Scientist: The target is FAD synthase: MDQKKTKVLMFGTFDILHPGHIKIFSEAAKLGDELYVVVARDATVEKVKGRKTHYDEQTRLMHIRAVTCITKVMLGSLDDKYAILDIVKPDIIALGYDQKFFIDKLEEELVKRNLKTKIIHLGPYKPQIYKSSKIRAKLDSNA

The starting minibinder, of 64 residues, is: QEKFKSPEEKMLNAMAIQNLEKDYPKEKKKAYKASEKDSDEARKLMQKLLKKAYFKLLEAWRSQ

Folding the sequences together gives this model.
Amino acid sequence: MDQKKTKVLMFGTFDILHPGHIKIFSEAAKLGDELYVVVARDATVEKVKGRKTHYDEQTRLMHIRAVTCITKVMLGSLDDKYAILDIVKPDIIALGYDQKFFIDKLEEELVKRNLKTKIIHLGPYKPQIYKSSKIRAKLDSNA
Amino acid sequence: QEKFKSPEEKMLNAMAIQNLEKDYPKEKKKAYKASEKDSDEARKLMQKLLKKAYFKLLEAWRSQ
Repeated sequence: MDQKKTKVLMFGTFDILHPGHIKIFSEAAKLGDELYVVVARDATVEKVKGRKTHYDEQTRLMHIRAVTCITKVMLGSLDDKYAILDIVKPDIIALGYDQKFFIDKLEEELVKRNLKTKIIHLGPYKPQIYKSSKIRAKLDSNA
Repeated sequence: QEKFKSPEEKMLNAMAIQNLEKDYPKEKKKAYKASEKDSDEARKLMQKLLKKAYFKLLEAWRSQ
């Protein structure tokens, strides 16, 4: 059986990854067959958020490349933030938290490109009862 | 593709990614160098490295 692969697209800064990022990636991947992730450029983050990230854009890109449920990862465009729509032509755009910059003209830009992309809002991350500092302390004590 | 099932496994995966910056300098350097020419090779190297780092953490966590 030969079926068209469903492409899911997600955007974000993805600086210091935490369980919420991993959860959102897993949820997004379940929406389709392939998950494409776009990582915000350093200049874009500084312009939009007024602060620098902990890791530079190449390091953030490489961290995302390590995540196995992500099919392909790429840096965002400095010129046209919606240019990625022409490259990926997604079936689904999964929006997590902190998506204000990308959302503002998203539907308009999809119409311009004749894309029938569904926009799905993933819920906000709710931390589990386990905390990273407690888990790390336990692992470090056994080293 | 593998999916992370529990909050603990998601945390260990995130920790493993951070450990790549400190604990695996030679492997990291190789993957970053590959990224200059071949993004697919870089991705494969990073996924292989993360798997190694993750299972080391998972094994330590479960031995508690």

Where does it sit?

Colleague: Binder helix 1 lies against target Leu17, Pro19, Tyr55 and Ile135, while helices 2 and 3 meet the target's stretch from Thr59 to Thr68. Every structure and effect on binding here comes from computation, not measurement.

Scientist: Would Tyr32→Ile + Gln47→Leu make a stronger or weaker binder?

Colleague: Weaker, by prediction. Binder Tyr32 in helix 2 rests on target Thr59 and Met62, and Gln47 in helix 3 on target Ala66 and Thr68. The variant has no reliable pose, and neither swap can be blamed alone.

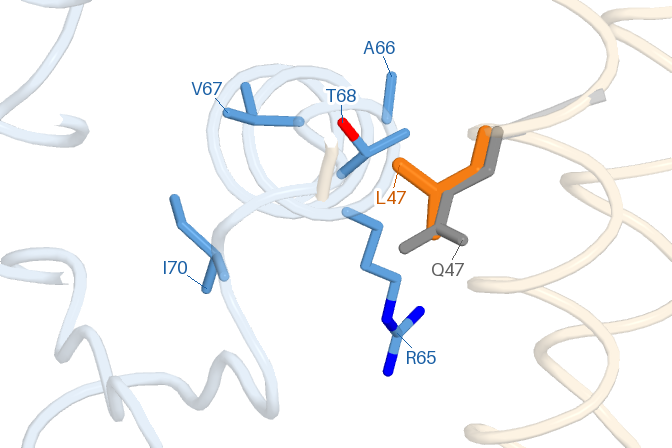
Gln47→Leu is overlaid on the earlier pose, old side chain gray and new orange, with target residues including Ala66 and Thr68 in blue. Each close-up shows one of several predicted models, with close polar atoms joined by dashes; the description keeps to bonds found in a majority of the models.

Scientist: Is Glu8→Ile + Tyr32→Val a stronger or weaker candidate?

Colleague: Weaker, the model suggests. Binder Glu8 in helix 1 has no steady partner, and the new contacts are uncertain. Both variants lacking Tyr32 fall behind, hinting that its ring covers target Met62 better than smaller, branched side chains.

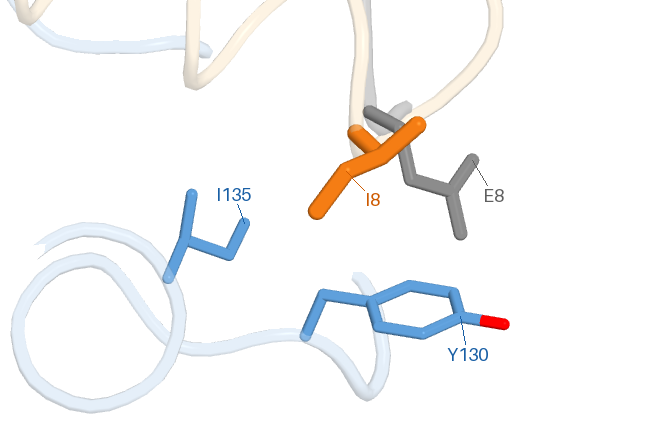
Glu8→Ile is overlaid on the earlier pose near target Tyr130 and Ile135.

Scientist: Quick check on Lys28→Tyr: gain, loss, or wash?

Colleague: A predicted wash, though the pose is doubtful. This helix 2 lysine has no lasting target contact to lose. The starting design remains the baseline.

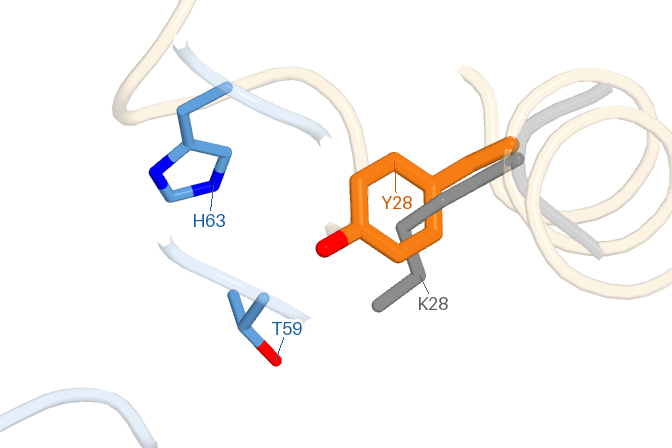
Lys28→Tyr is overlaid on the earlier pose near target Thr59 and His63.

Scientist: Does Lys5→Glu reduce affinity?

Colleague: No, predicted affinity rises, making this the baseline. The loop lysine had no steady contact; glutamate grazes target Ile22 and Ser26, and binder Pro7 gains packing against target Tyr130. Reversing the charge may help settle the loop.

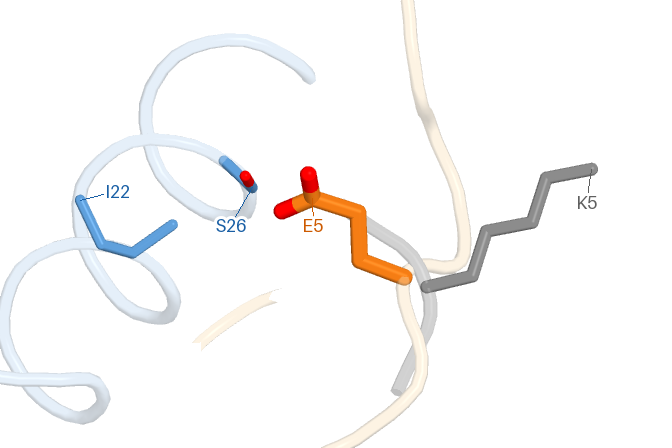
Lys5→Glu is shown with target Ile22 and Ser26.

Scientist: Does Leu50→Ser hurt binding?

Colleague: Yes, predicted binding suffers badly. Leu50 in binder helix 3 presses against target Ala66. Small, polar serine plausibly leaves a gap there, though the variant cannot be placed with confidence.

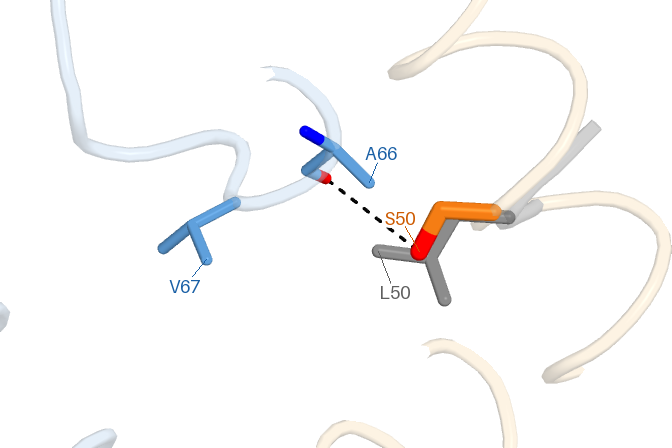
Leu50→Ser is shown with target Ala66 and Val67.

Scientist: Consider Gln18→Ile. Does it raise, lower, or preserve binding?

Colleague: It lowers computed binding sharply. Gln18 in binder helix 1 touches target Ile16 and hydrogen-bonds to target Tyr55. No dependable pose emerges, but isoleucine's side chain cannot hydrogen-bond, which may explain the loss.

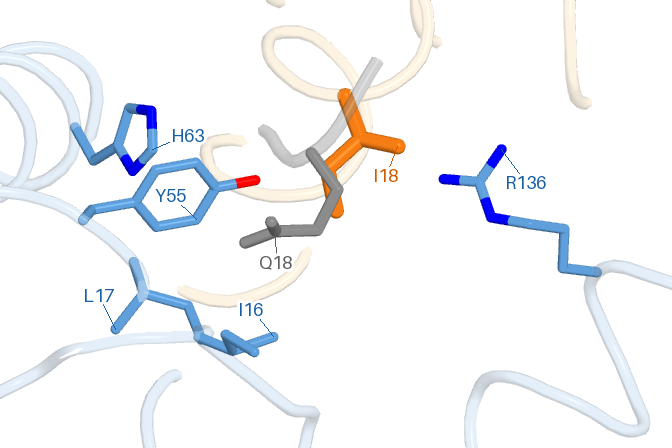
Gln18→Ile is overlaid on the earlier pose near target Ile16, Leu17 and Tyr55.

Scientist: With Ser35→Gly + Leu50→Ser, would you call the binder stronger or weaker?

Colleague: Much stronger in the prediction, and both swaps enter the baseline. Binder Ser35 in helix 2 touched target Met62 and hydrogen-bonded to target Arg65; glycine only brushes that arginine. Binder Ser50 keeps contact with target Ala66 and hydrogen-bonds to its backbone.

Since Leu50→Ser alone fares so poorly, glycine makes the difference in this pairing, perhaps letting the helices settle where serine can reach the backbone. Glycine alone is untested.

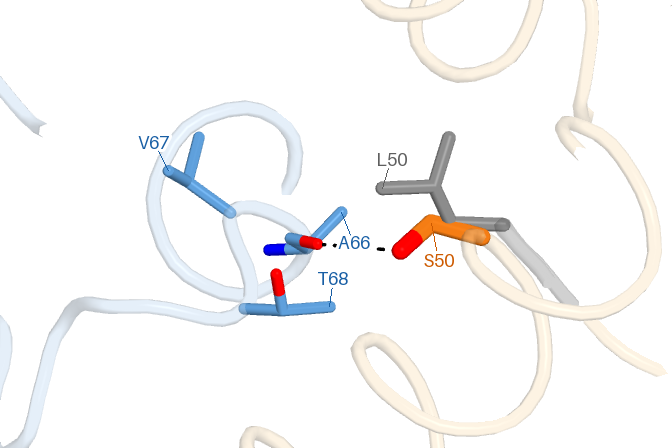
Leu50→Ser is shown with target Ala66, Val67 and Thr68.

Scientist: Would Ser39→Arg be a stronger or weaker candidate?

Colleague: Far weaker, as modelled. Ser39 in binder helix 3 hydrogen-bonds to target Arg65. A second arginine could bring crowding and charge repulsion, though there is no trustworthy pose to confirm it.

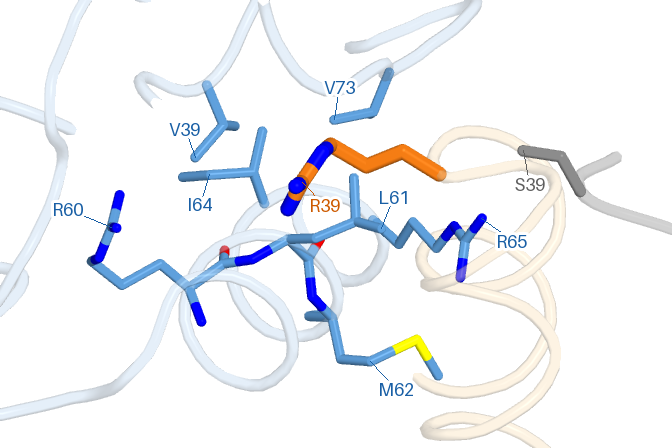
Ser39→Arg is overlaid on the earlier pose near target Met62 and Arg65.

Scientist: Phe4→Val + Gln18→Leu: gain, loss, or wash?

Colleague: A large predicted loss, with the pose unresolved. The binder's loop Phe4 leans on target Ile22, and its Gln18 now hydrogen-bonds to the backbone of target Leu17. Losing either the ring or the amide could be responsible.

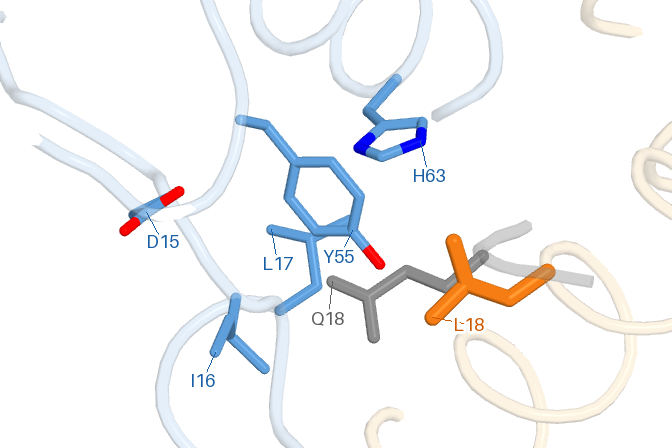
Gln18→Leu is overlaid on the earlier pose near target Ile16, Leu17 and Tyr55.

Scientist: Does Glu2→Leu reduce affinity?

Colleague: No, computed affinity increases, and the swap is kept. This loop position trades a salt bridge with target Lys30 for a faint touch on target Thr68. The benefit may be indirect: binder Glu8 gains a hydrogen bond to target Tyr130, and binder Gln64 one to the backbone of target Lys138.

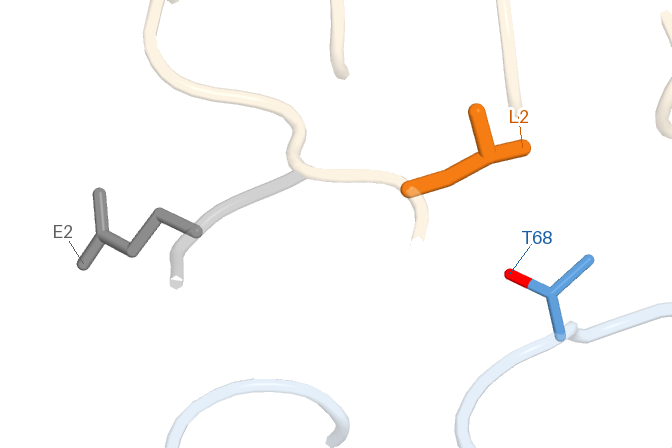
Glu2→Leu is shown near target Thr68, with the old binder laid onto the new pose.

Scientist: Does Ser50→Thr hurt binding?

Colleague: Yes, it is predicted to. Serine hydrogen-bonds to the backbone of target Ala66, whereas threonine hardly reaches that residue. Its extra methyl may spoil the close approach, and contacts gained elsewhere do not compensate.

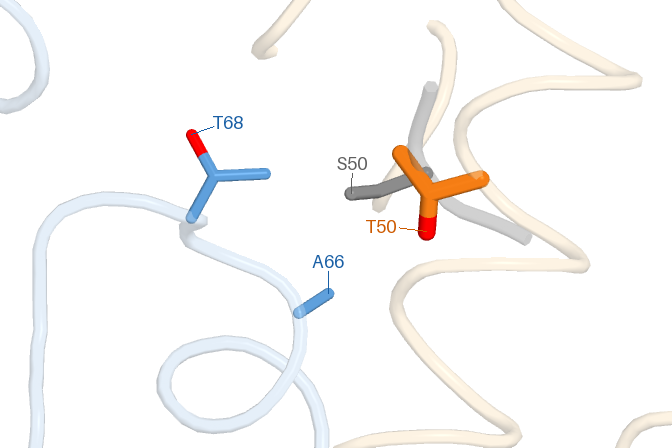
Ser50→Thr is shown with target Ala66 and Thr68.

Scientist: Does Ala60→Leu raise, lower, or preserve binding?

Colleague: It preserves predicted binding, so alanine stays. In binder helix 3, leucine turns a glancing contact with target Leu139 into proper packing, but binder Glu8 loses target Tyr130, possibly cancelling the benefit.

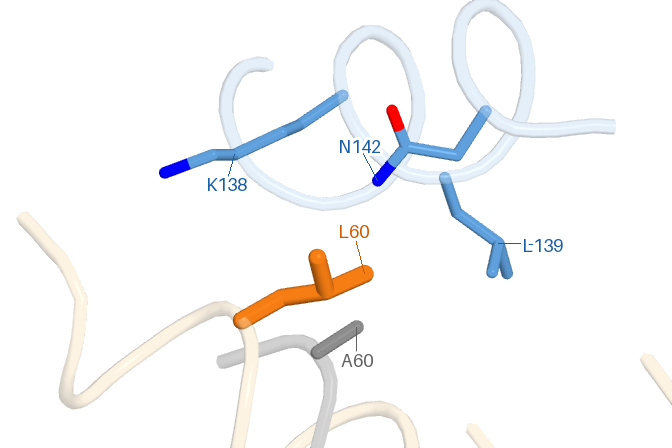
Ala60→Leu is shown with target Lys138, Leu139 and Asn142.

Scientist: Would Gln18→Asn + Arg43→Gln give a stronger or weaker binder?

Colleague: Stronger, by prediction, and both join the baseline. The shorter Asn18 keeps the hydrogen bond to target Leu17's backbone, while its own backbone bonds to target Tyr55. In binder helix 3, Gln43 retains arginine's packing on target Arg65 and bond to target Thr71's backbone, adding one to target Ile70's. Binder Ser39 switches from target Arg65 to Lys72. Amides seem to suit these exposed backbone groups, but the credit cannot be divided.

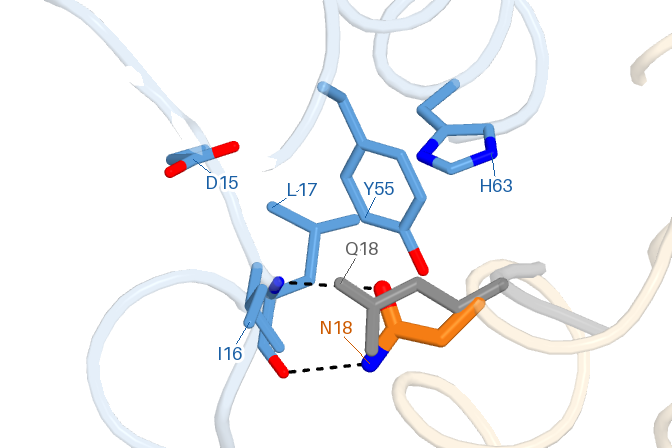
Gln18→Asn is shown with target Ile16, Leu17 and Tyr55.

Scientist: Is Gln43→Arg + Ser50→His a stronger or weaker candidate?

Colleague: Much weaker, the model suggests. Histidine keeps serine's bond to target Ala66, but arginine loses the one to target Ile70, and binder Ser39 and Asp40 both let go of target Lys72. Either larger side chain might unsettle helix 3.

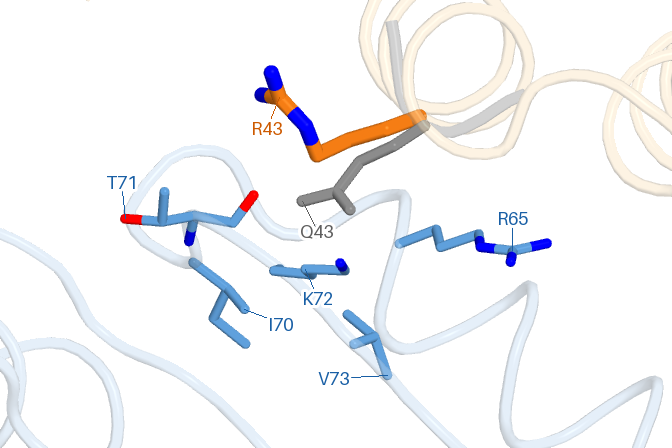
Gln43→Arg is shown with target Arg65, Ile70, Thr71 and Lys72.

Scientist: Quick check on Met46→Gln: gain, loss, or wash?

Colleague: A heavy computed loss. Met46 in binder helix 3 nestles among target Met62, Arg65 and Ala66. Glutamine is similar in length but polar, so burying it is probably costly; its own placement is uncertain.

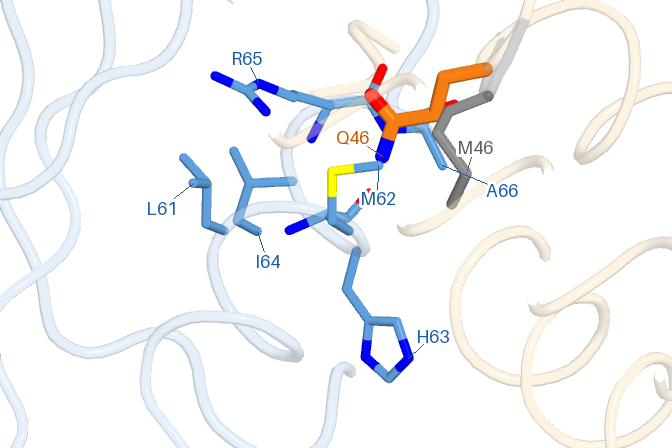
Met46→Gln is overlaid on the earlier pose near target Met62, Arg65 and Ala66.

Scientist: Does Ile17→Glu + Glu21→Ile reduce affinity?

Colleague: Yes, expected affinity drops steeply, leaving no reliable pose. In binder helix 1, Ile17 fits against target Leu17, His63, Ala66 and Val67, while Glu21 hydrogen-bonds to target His63. The exchange would put charge into a largely nonpolar patch and remove a polar partner; either could hurt.

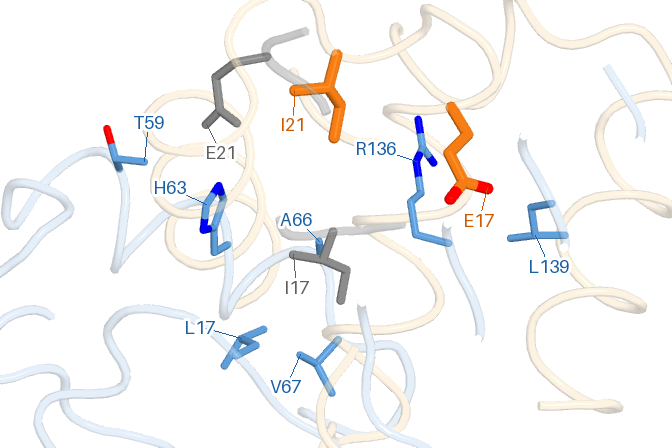
Ile17→Glu + Glu21→Ile is overlaid on the earlier pose near target Leu17, His63, Ala66 and Val67.

Scientist: Does Gln43→Lys hurt binding?

Colleague: Yes, severely, in the prediction. Glutamine bonds to the backbone of target Ile70 and Thr71; lysine finds no steady partner, and the binder shifts. Positive charge may be unwelcome near target Arg65 and Lys72, consistent with the arginine variant.

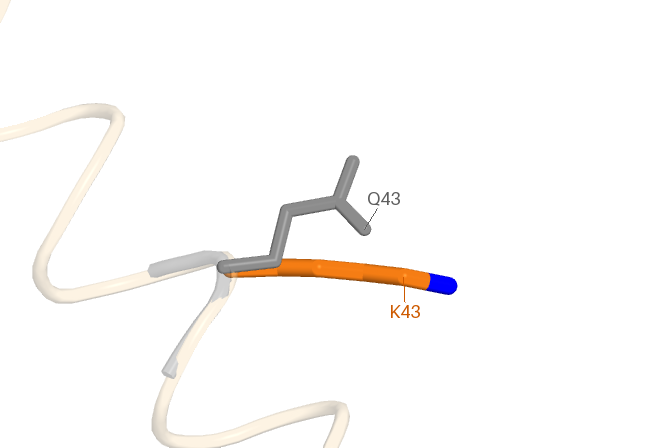
Gln43→Lys is shown with the old binder laid onto the new pose and no target residue close enough to draw.

Scientist: Consider Leu20→Ile + Ala60→Trp. Does it raise, lower, or preserve binding?

Colleague: It preserves modelled binding, so the baseline stands. Either residue at binder position 20, in helix 1, only skims target Ala66. Tryptophan replaces alanine's light contacts with packing on target Lys138, which binder Gln64 loses, so the added bulk seems merely to trade contacts.

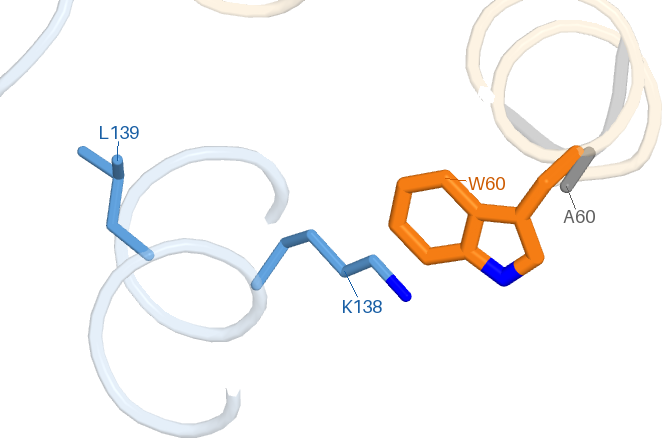
Ala60→Trp is shown with target Lys138 and Leu139.

Scientist: Which design ranks best overall?

Colleague: The one carrying Glu2→Leu + Lys5→Glu + Gln18→Asn + Ser35→Gly + Arg43→Gln + Leu50→Ser. It has a confidently modelled interface and far better predicted binding than the start: QLKFESPEEKMLNAMAINNLEKDYPKEKKKAYKAGEKDSDEAQKLMQKLSKKAYFKLLEAWRSQ

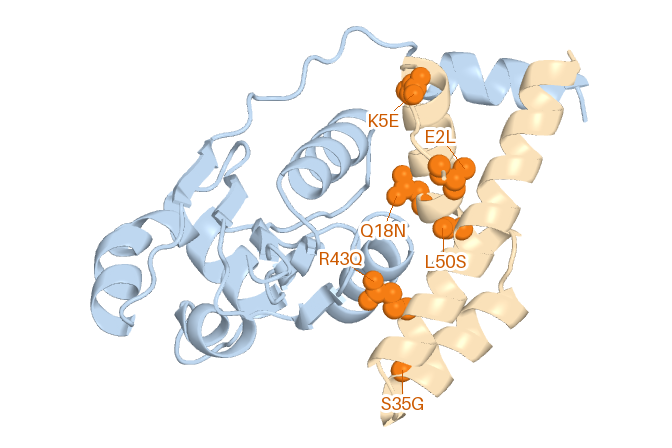
The final complex shows the target in pale blue and the binder in pale orange, with side chains that differ from the start as orange spheres.

Scientist: So what does this target want from a binder?

Colleague: The predictions favor a nonpolar center, with binder Met46 and probably Ile17 and Tyr32 covering the patch formed by target Leu17, Met62, Ala66 and Val67. Around it, they favor neutral polar groups that reach target backbone: an amide at binder position 18, glutamine at 43, and serine at 50 when paired with glycine at 35. Binder Ser39 and Asp40 complement target Lys72, and the binder's opening loop does better with Leu2 and Glu5 despite little direct contact.

They argue against positive charge at binder positions 39 and 43, polar replacements in the center, hydrophobic residues at 18, and enlarging Ser50 once Gly35 is present. Extra bulk at 60 adds contact without a predicted gain.